The nanobody covers a patch of helices and adjoining loops on its target, a response regulatory domain-containing protein. This surface mixes nonpolar side chains, such as leucine, alanine and methionine, with polar and charged ones.

Target sequence: MSSSIEHKTKRLLVVDDEYFNFEMLKAALASKFDVSYADSGQSCLASAIASPPDIILLDVCMPGLDGYDTCRMLKHTPETKNIPVVMVSGLESPSEKQAGFDAGCNAYVVKPFSVGALLEEINTVF

Starting nanobody: EVQLLESGGGEVQPGGSLRLSCAASGFTFDNYFQSWYRQAPGKQREWVSHIYPDGETGYAESVKGRFTISRDNAKNTLYLQMSSLRAEDTAVYYCARLYKIGGTVNWVWGQGTLVTVKP

Structure prediction before any mutation:
């Protein structure tokens, strides 16, 4: 047990329009991260500027401002442009993944996923 | 209180042009992106365009090449130049921006301006 781990507990923002998906991710990740929630791309931007997380897990398929556009906006906003973004999506074609990277995401995880696979991808962006 | 007021809407023939304006009132910071959205009758509100803090712009595919977003930060005003208008561009157009007061960041939306493209 290391005090430096507790002193540096990383803050992770889950962005997903369905609250149940957030609850599932929080249950899986809360032992390693301080997990918070935004229910839309709009609320993600407002929250991340006000209290910048160390990493964002961003759902792609959201109504209104989708995950691709949310990521572009995050990467073009001074307070948030350096925050790693891991996209989470059921969209798995090479072009859909490439669209995520073109929008600026740092990693892309296809649903469904194991907690272990998610953590591996999260670790690639630190 | 921060408010956004859109203007410049009206009726236009297909192929015509309109310029929308969005005046902000209240104190603002110029370091946040600014956006246009629209809502056609019976449809969900959709993103149209935004201008980033560094001046870069983005457009929905349906309007790319026909609409131009711009801003005048000294006048605290956002613009949307619309050309080659089509019937499917008929909608209420809204401007939106992030605004920070103290430690709180919120989205601010205008009341909208109606654009009607006649057959």
């Amino acid at each position: 047990m290391s005090s430096s781990i507790e002193h540096k507990t990383k803050r992770l923002l889950v962005v997903d329009d369905e609250y149940f998906n957030f609850e599932m991710l929080k249950a899986a990740l809360a032992s390693k991260f301080d997990v918070s929630y935004a229910d839309s791309g709009q609320s993600c931007l407002a929250s991340a500027i006000a209290s910048p997380p160390d990493i964002i897990l961003l759902d792609v398929c959201m109504p209104g401002l989708d995950g691709y556009d949310t990521c572009r906006m995050l990467k073009h906003t001074p307070e948030t442009k350096n925050i790693p973004v891991v996209m989470v999506s059921g969209l798995e074609s090479p072009s859909e993944k490439q669209a995520g990277f073109d929008a600026g995401c740092n990693a892309y995880v296809v649903k469904p996923f194991s907690v272990g696979a998610l953590l591996e991808e999260i670790n690639t962006v630190f | 209180e921060v408010q956004l007021l859109e203007s410049g809407g009206g009726e236009v023939q297909p192929g015509g042009s309109l310029r929308l304006s969005c005046a902000a009132s209240g104190f603002t910071f110029d370091n946040y992106f600014q956006s246009w959205y629209r809502q056609a009758p019976g449809k969900q509100r959709e993103w149209v365009s935004h201008i980033y803090p560094d001046g870069e712009t983005g457009y929905a595919e349906s309007v790319k090449g026909r609409f131009t977003i711009s801003r005048d930060n000294a006048k605290n005003t956002l613009y949307l130049q619309m050309s080659s208008l089509r019937a499917e561009d008929t909608a209420v157009y809204y401007c939106a921006r992030l605004y920070k007061i103290g430690g709180t960041v919120n989205w601010v939306w205008g009341q909208g301006t109606l654009v009607t493209v006649k057959p």

Every verdict on binding, like every structure, comes from computation rather than measurement. Residues are numbered sequentially along each chain, without an antibody numbering scheme. Each step makes replacements in the current lead, the best nanobody so far.

## Step 1: Lysine at 33

Does F33K make a better or a worse binder? A far worse one, by prediction. In CDR1, F33 rests against the target's L45 and M73, whereas the lysine variant has no reliable pose. A charge is probably unwelcome against these nonpolar helix residues.

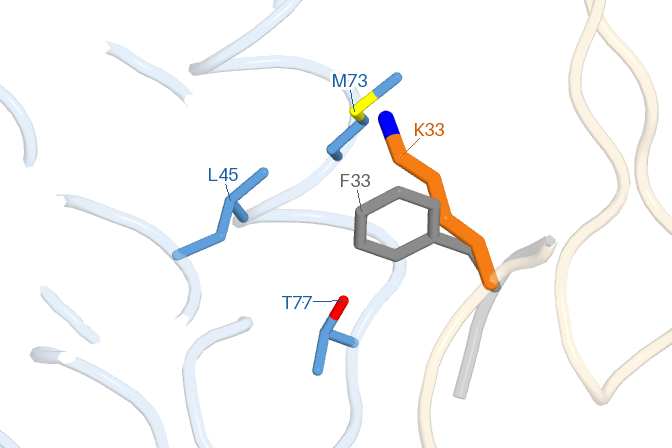
F33K laid onto the earlier pose, with the old side chain gray, the new one orange and target residues L45, M73 and T77 blue. Dashes in these pictures mark polar contacts in a single prediction; only those that persist from model to model count as bonds in the text.

## Step 2: Tyrosines at 31 and 105

Does N31Y+V105Y hold the target more firmly than the current lead does? No, less firmly in the model. The binder's N31 has no steady partner, while V105 in CDR3 lies against the target's A46, I49 and A50. The variant cannot be placed with confidence. Tyrosine may be too bulky for that helix face, but neither replacement is tested alone.

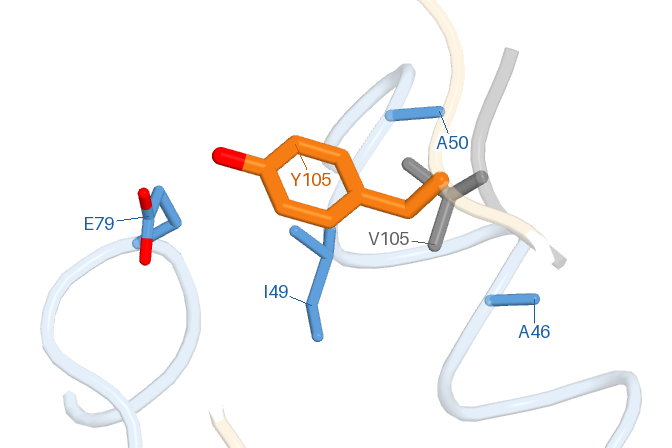
V105Y beside target residues A46, I49, A50 and E79.

## Step 3: Leucine at 33, glutamine at 105

Is F33L+V105Q a stronger or weaker binder than the current lead? Much weaker, the prediction says. The binder gives up a ring against the target's L45 and M73 and a nonpolar group against A46, I49 and A50, and its pose becomes uncertain. Either loss could be responsible.

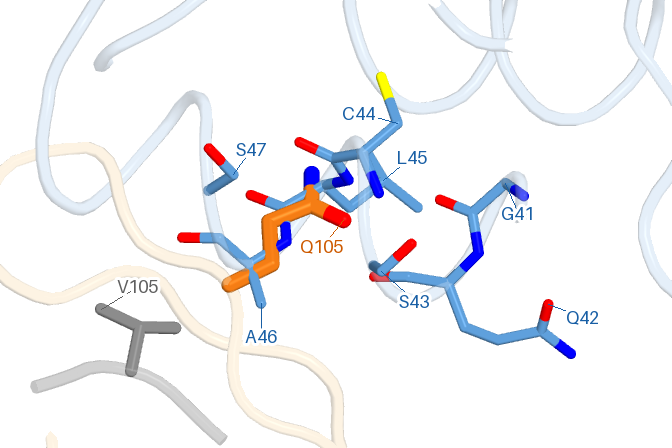
V105Q laid onto the earlier pose, with target residues G41 through S47.

## Step 4: Methionine at 34

Is Q34M expected to bind worse? Yes, far worse. This CDR1 glutamine makes no lasting contact with the target, yet the variant has no dependable pose. The contacts do not explain the result, though Q34 might support the neighbouring binding residues from within the nanobody.

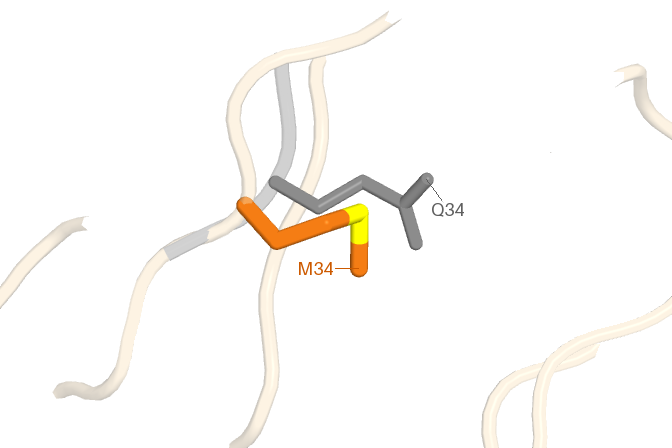
Q34M, with no target residue near enough to draw.

## Step 5: Arginine at 52, aspartate at 56

Does Y52R+E56D improve or worsen predicted binding? It worsens it greatly. In CDR2, Y52 leans on the target's M73 and H76, and E56 hydrogen-bonds to that same histidine. No clear pose emerges for the variant. The new positive charge or the shorter acid could each disturb this arrangement.

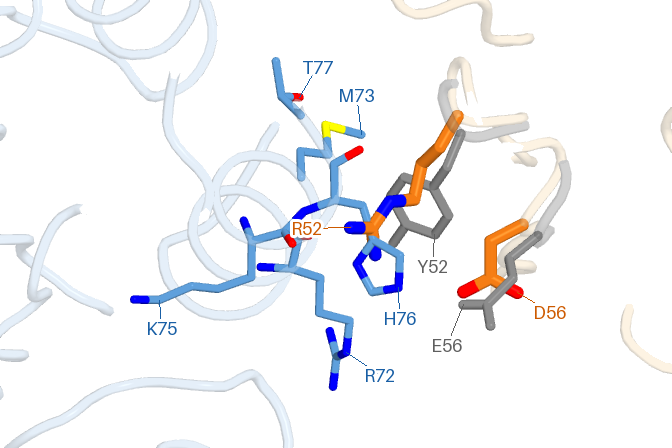
Y52R+E56D laid onto the earlier pose, near target residues R72, M73 and H76.

## Step 6: Leucine at 107

Does W107L leave the target more firmly bound? No, the computed grip is looser. W107 in CDR3 lies against the target's Q42 and hydrogen-bonds to its backbone. Leucine's side chain cannot donate that bond, which may be why the variant lacks a convincing pose. The starting design remains the current lead.

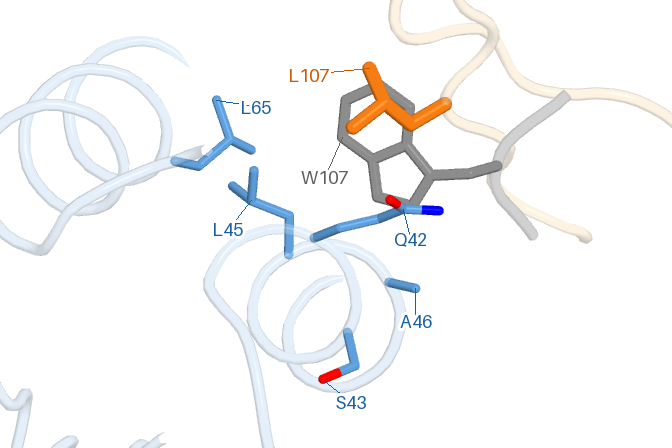
W107L near target residues Q42, L45, A46 and L65.

## Step 7: Threonine at 52

Is Y52T stronger or weaker than the current lead? Stronger, by prediction. Tyrosine touches the target's M73 and H76, and threonine keeps only H76, but contacts appear elsewhere. The binder's Y37 hydrogen-bonds to target Q42, while its Y32 and H50 settle against target E79 and D69, respectively. The smaller residue may let the nanobody seat differently. Y52T is carried forward.

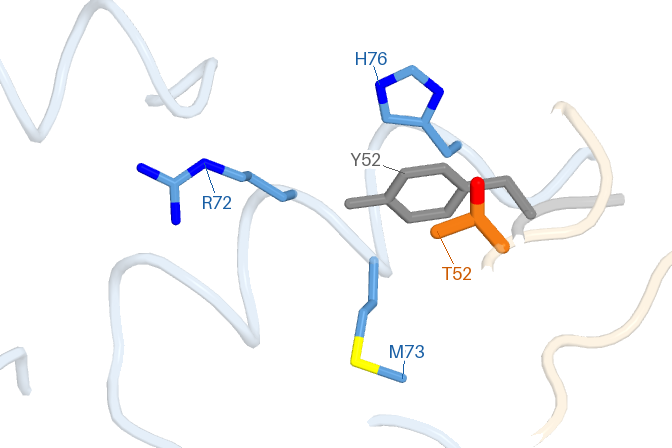
Y52T beside target residues R72, M73 and H76.

## Step 8: Aspartate at 56

Is E56D going to bind worse? Yes, according to the model. E56 only grazes the target's R72 and H76, and aspartate, a carbon shorter, finds no steady partner. The binder also loses D54's hydrogen bond to target H76 and H50's contact with target D69. With the charge unchanged, reach seems to matter.

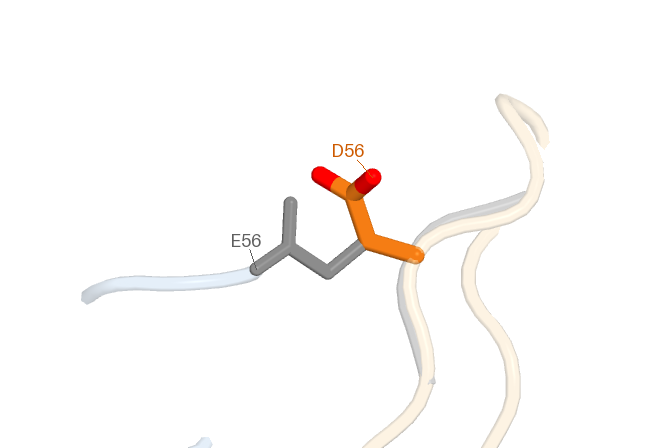
E56D, with the old binder laid onto the new pose and no target residue close enough to show.

## Step 9: Tryptophan at 33

Does F33W yield a better or a worse binder? A much worse one, as computed. F33 touches the target's M73 in the current lead, while the tryptophan variant cannot be reliably positioned. Being aromatic is evidently not enough, and the double ring probably needs more room than this site offers.

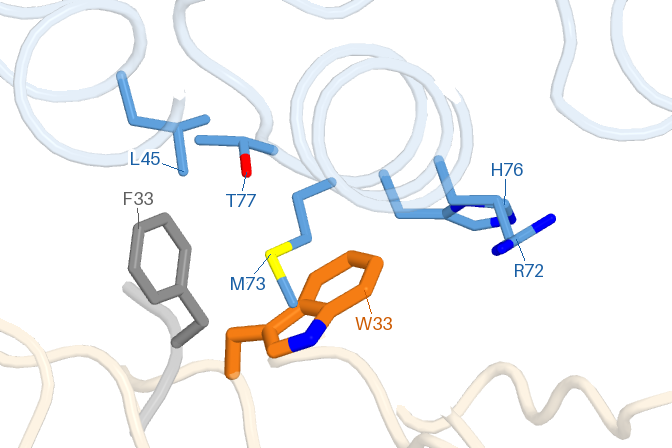
W107's fellow binder position 33 is shown as F33W among target residues L45, M73, H76 and T77.

## Step 10: Proline at 31, histidine at 33

Does N31P+F33H grip the target more firmly than the current lead? Yes, more firmly in the prediction. Proline gives up N31's faint contact with target P78. H33 keeps the contact with target M73, reaches L45 and hydrogen-bonds to T77. Elsewhere, the binder's E56 meets target R72 and its W109 meets target Q42, while H50 leaves target D69.

Histidine plausibly suits this spot because a compact ring with polar nitrogens can serve both nonpolar and polar neighbours. Proline may also stiffen CDR1, so the credit cannot be assigned. Both replacements are kept.

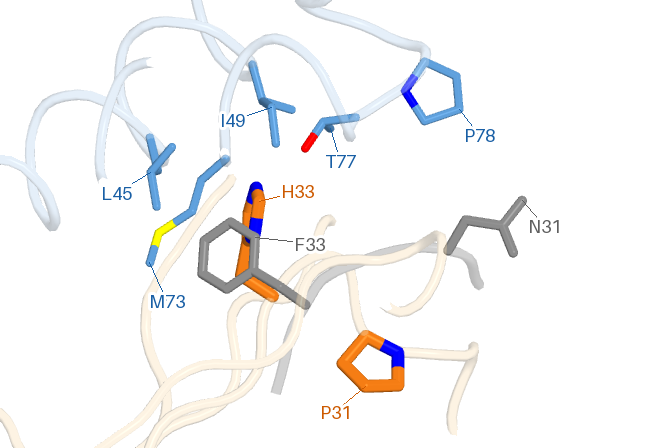
N31P+F33H with target residues L45, I49, M73, T77 and P78.

## Step 11: Leucine at 107 in a new setting

Is W107L stronger or weaker than this current lead? Far weaker, by prediction. W107 still touches the target's Q42 and bonds to its backbone, and leucine again leaves the pose unresolved. The replacements in CDR1 and CDR2 apparently cannot compensate for losing the tryptophan.

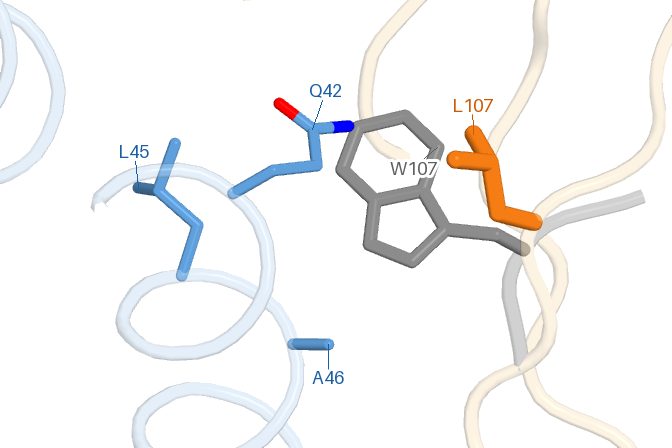
W107L beside target residues Q42, L45 and A46.

## Step 12: Tyrosine at 52

Is T52Y expected to bind worse? No, better. Tyrosine keeps threonine's contacts with the target's M73 and H76 and adds R72. In the binder's framework, Q44 meets target P63, and W47 reaches target M73 and trades packing against G64 for a backbone-to-backbone hydrogen bond. The contacts that the binder's E56 and W109 gain in step 10 disappear.

This reverses step 7, but with P31 and H33 now present, suggesting that the preferred size at 52 depends on CDR1. Y52 is carried forward.

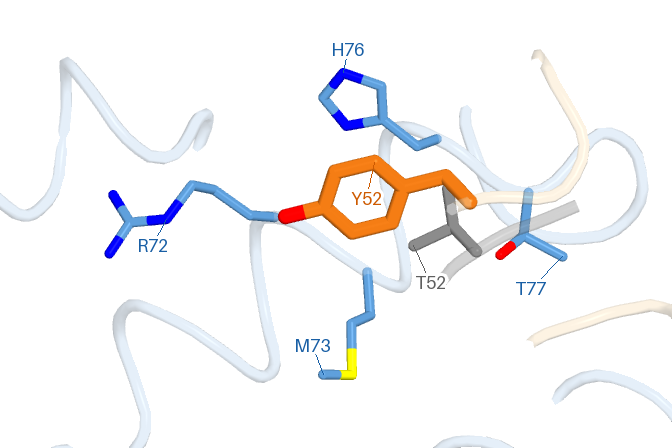
T52Y beside target residues R72, M73, H76 and T77.

## Step 13: Proline at 30

Does D30P make the binder better or worse? Better, the model says. Neither residue touches the target steadily, so contacts offer no explanation. Proline restricts the backbone and might hold CDR1 in a useful shape. D30P joins the current lead.

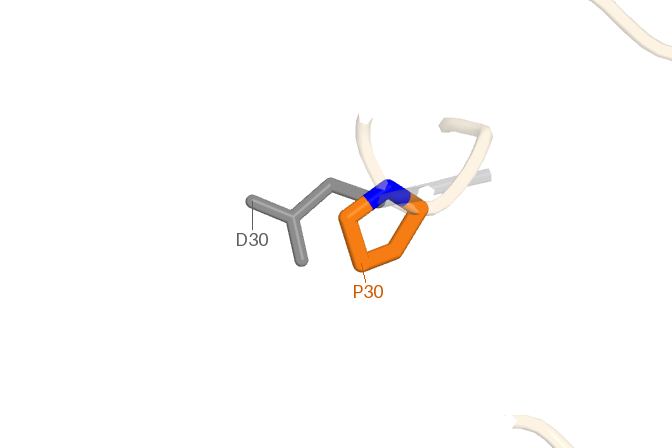
D30P, with no target residue within drawing distance.

## Step 14: Leucine at 50

Does H50L hold the target more firmly? No, far less firmly by prediction. Either side chain at this CDR2 position touches the target's M73, but with leucine the binder's H33, Y52 and P53 lose target L45, R72 and P78, respectively. Histidine's flat, polar ring may help position its neighbours.

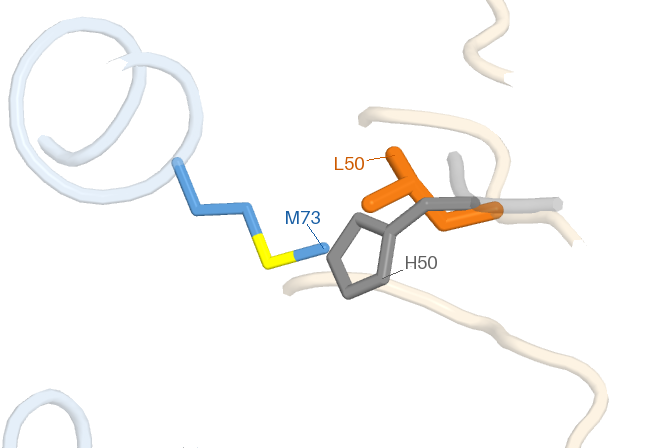
H50L beside target residue M73.

## Step 15: Arginine at 32

Is Y32R a stronger or weaker binder than the current lead? Weaker, as modelled. Y32 covers the target's I49 and hydrogen-bonds to E79. Arginine forms a salt bridge with E79 but leaves I49. The binder also loses K100's salt bridge to target E79, V105's contact with I49 and Y52's with R72. The new charge pair seems merely to displace an existing one, at a cost in packing.

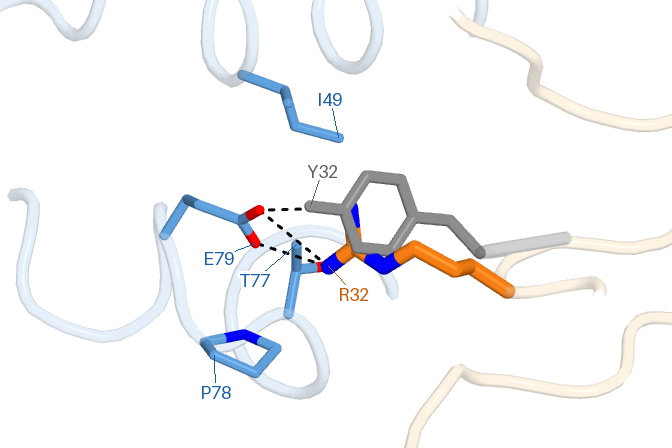
Y32R near target residues I49, T77, P78 and E79.

## Step 16: Valine at 107

Is W107V predicted to bind worse? Yes, far worse. Valine still touches the target's Q42 but lacks tryptophan's bond to that backbone and its reach to L45. The binder's Y52, P53 and D54 also lose packing against target R72, P78 and H76. New links, from binder H33 to target T77 and between the backbones of binder R45 and target G64, apparently cannot offset this.

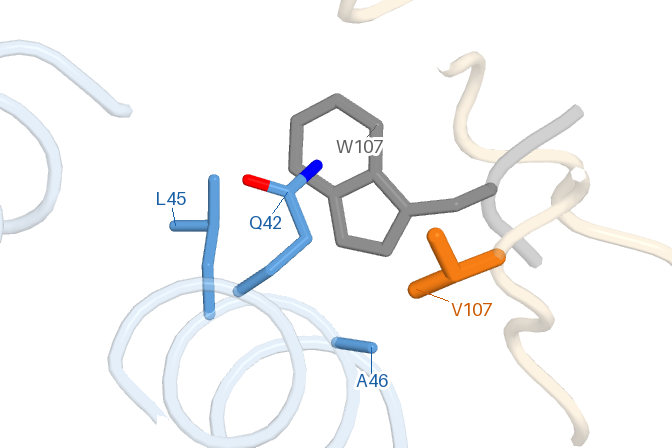
W107V beside target residues Q42, L45 and A46.

## Step 17: Lysine at 53

Does P53K give a better or a worse binder? A worse one, by prediction. P53 in CDR2 rests on the target's loop residue P78, while lysine instead forms a salt bridge with E79. The binder's H33 gains packing against target T77, but Y52 and D54 lose theirs against target R72 and H76. Proline's fit and rigidity may be worth more than the added charge pair.

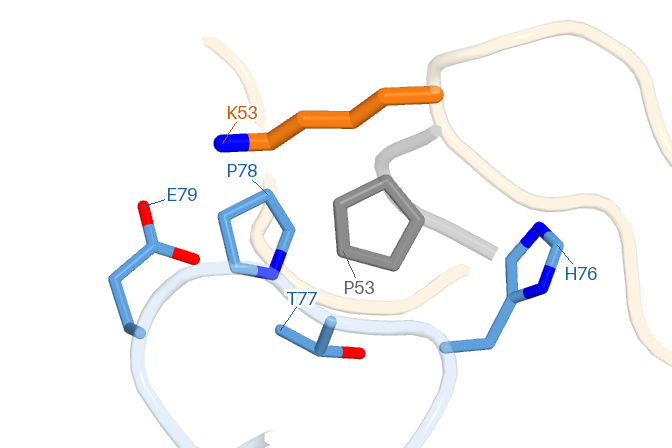
P53K near target residues H76, T77, P78 and E79.

## What this target wants from a binder

The best design is the one from step 13. It differs from the start by D30P+N31P+F33H, has a confidently modelled interface and is predicted to bind far better.

Its sequence: EVQLLESGGGEVQPGGSLRLSCAASGFTFPPYHQSWYRQAPGKQREWVSHIYPDGETGYAESVKGRFTISRDNAKNTLYLQMSSLRAEDTAVYYCARLYKIGGTVNWVWGQGTLVTVKP

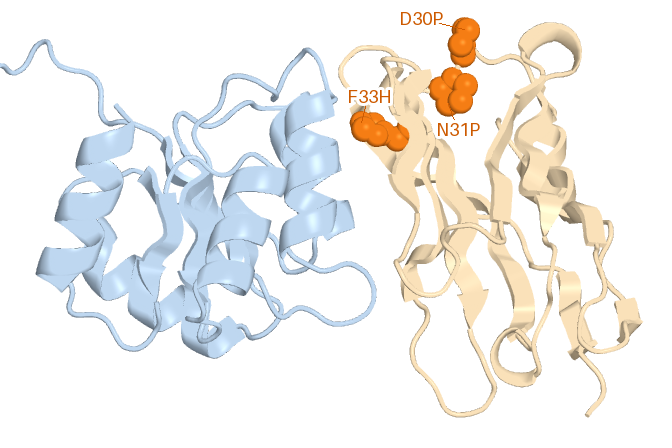
The whole final complex, with the target pale blue, the binder pale orange and the side chains of D30P+N31P+F33H as orange spheres.

The predictions favor closely fitted rings around the target's M73, supplied by the binder's H33, W47, H50 and Y52. Position 33 does best with a compact ring, particularly histidine paired with P31, which also bonds to target T77. In that setting tyrosine beats threonine at 52, and proline at 30 helps without any steady target contact.

Along the target helix from Q42 to A50, they favor tryptophan at binder position 107, for its breadth and its hydrogen bond to the backbone, with nonpolar L98 and V105 alongside. Around the target's H76, P78 and E79, the preferred binder keeps the acids D54 and E56, the rigid P53, and Y32 and K100 as partners for the glutamate.

The predictions disfavor lysine or tryptophan at 33, aliphatic substitutes for H50 or W107, methionine at 34 and a shorter acid at 56. Bulky or polar residues at 105 are suspect, though they appear only in paired replacements. New salt bridges to the target's E79 bring no predicted benefit when they cost existing packing.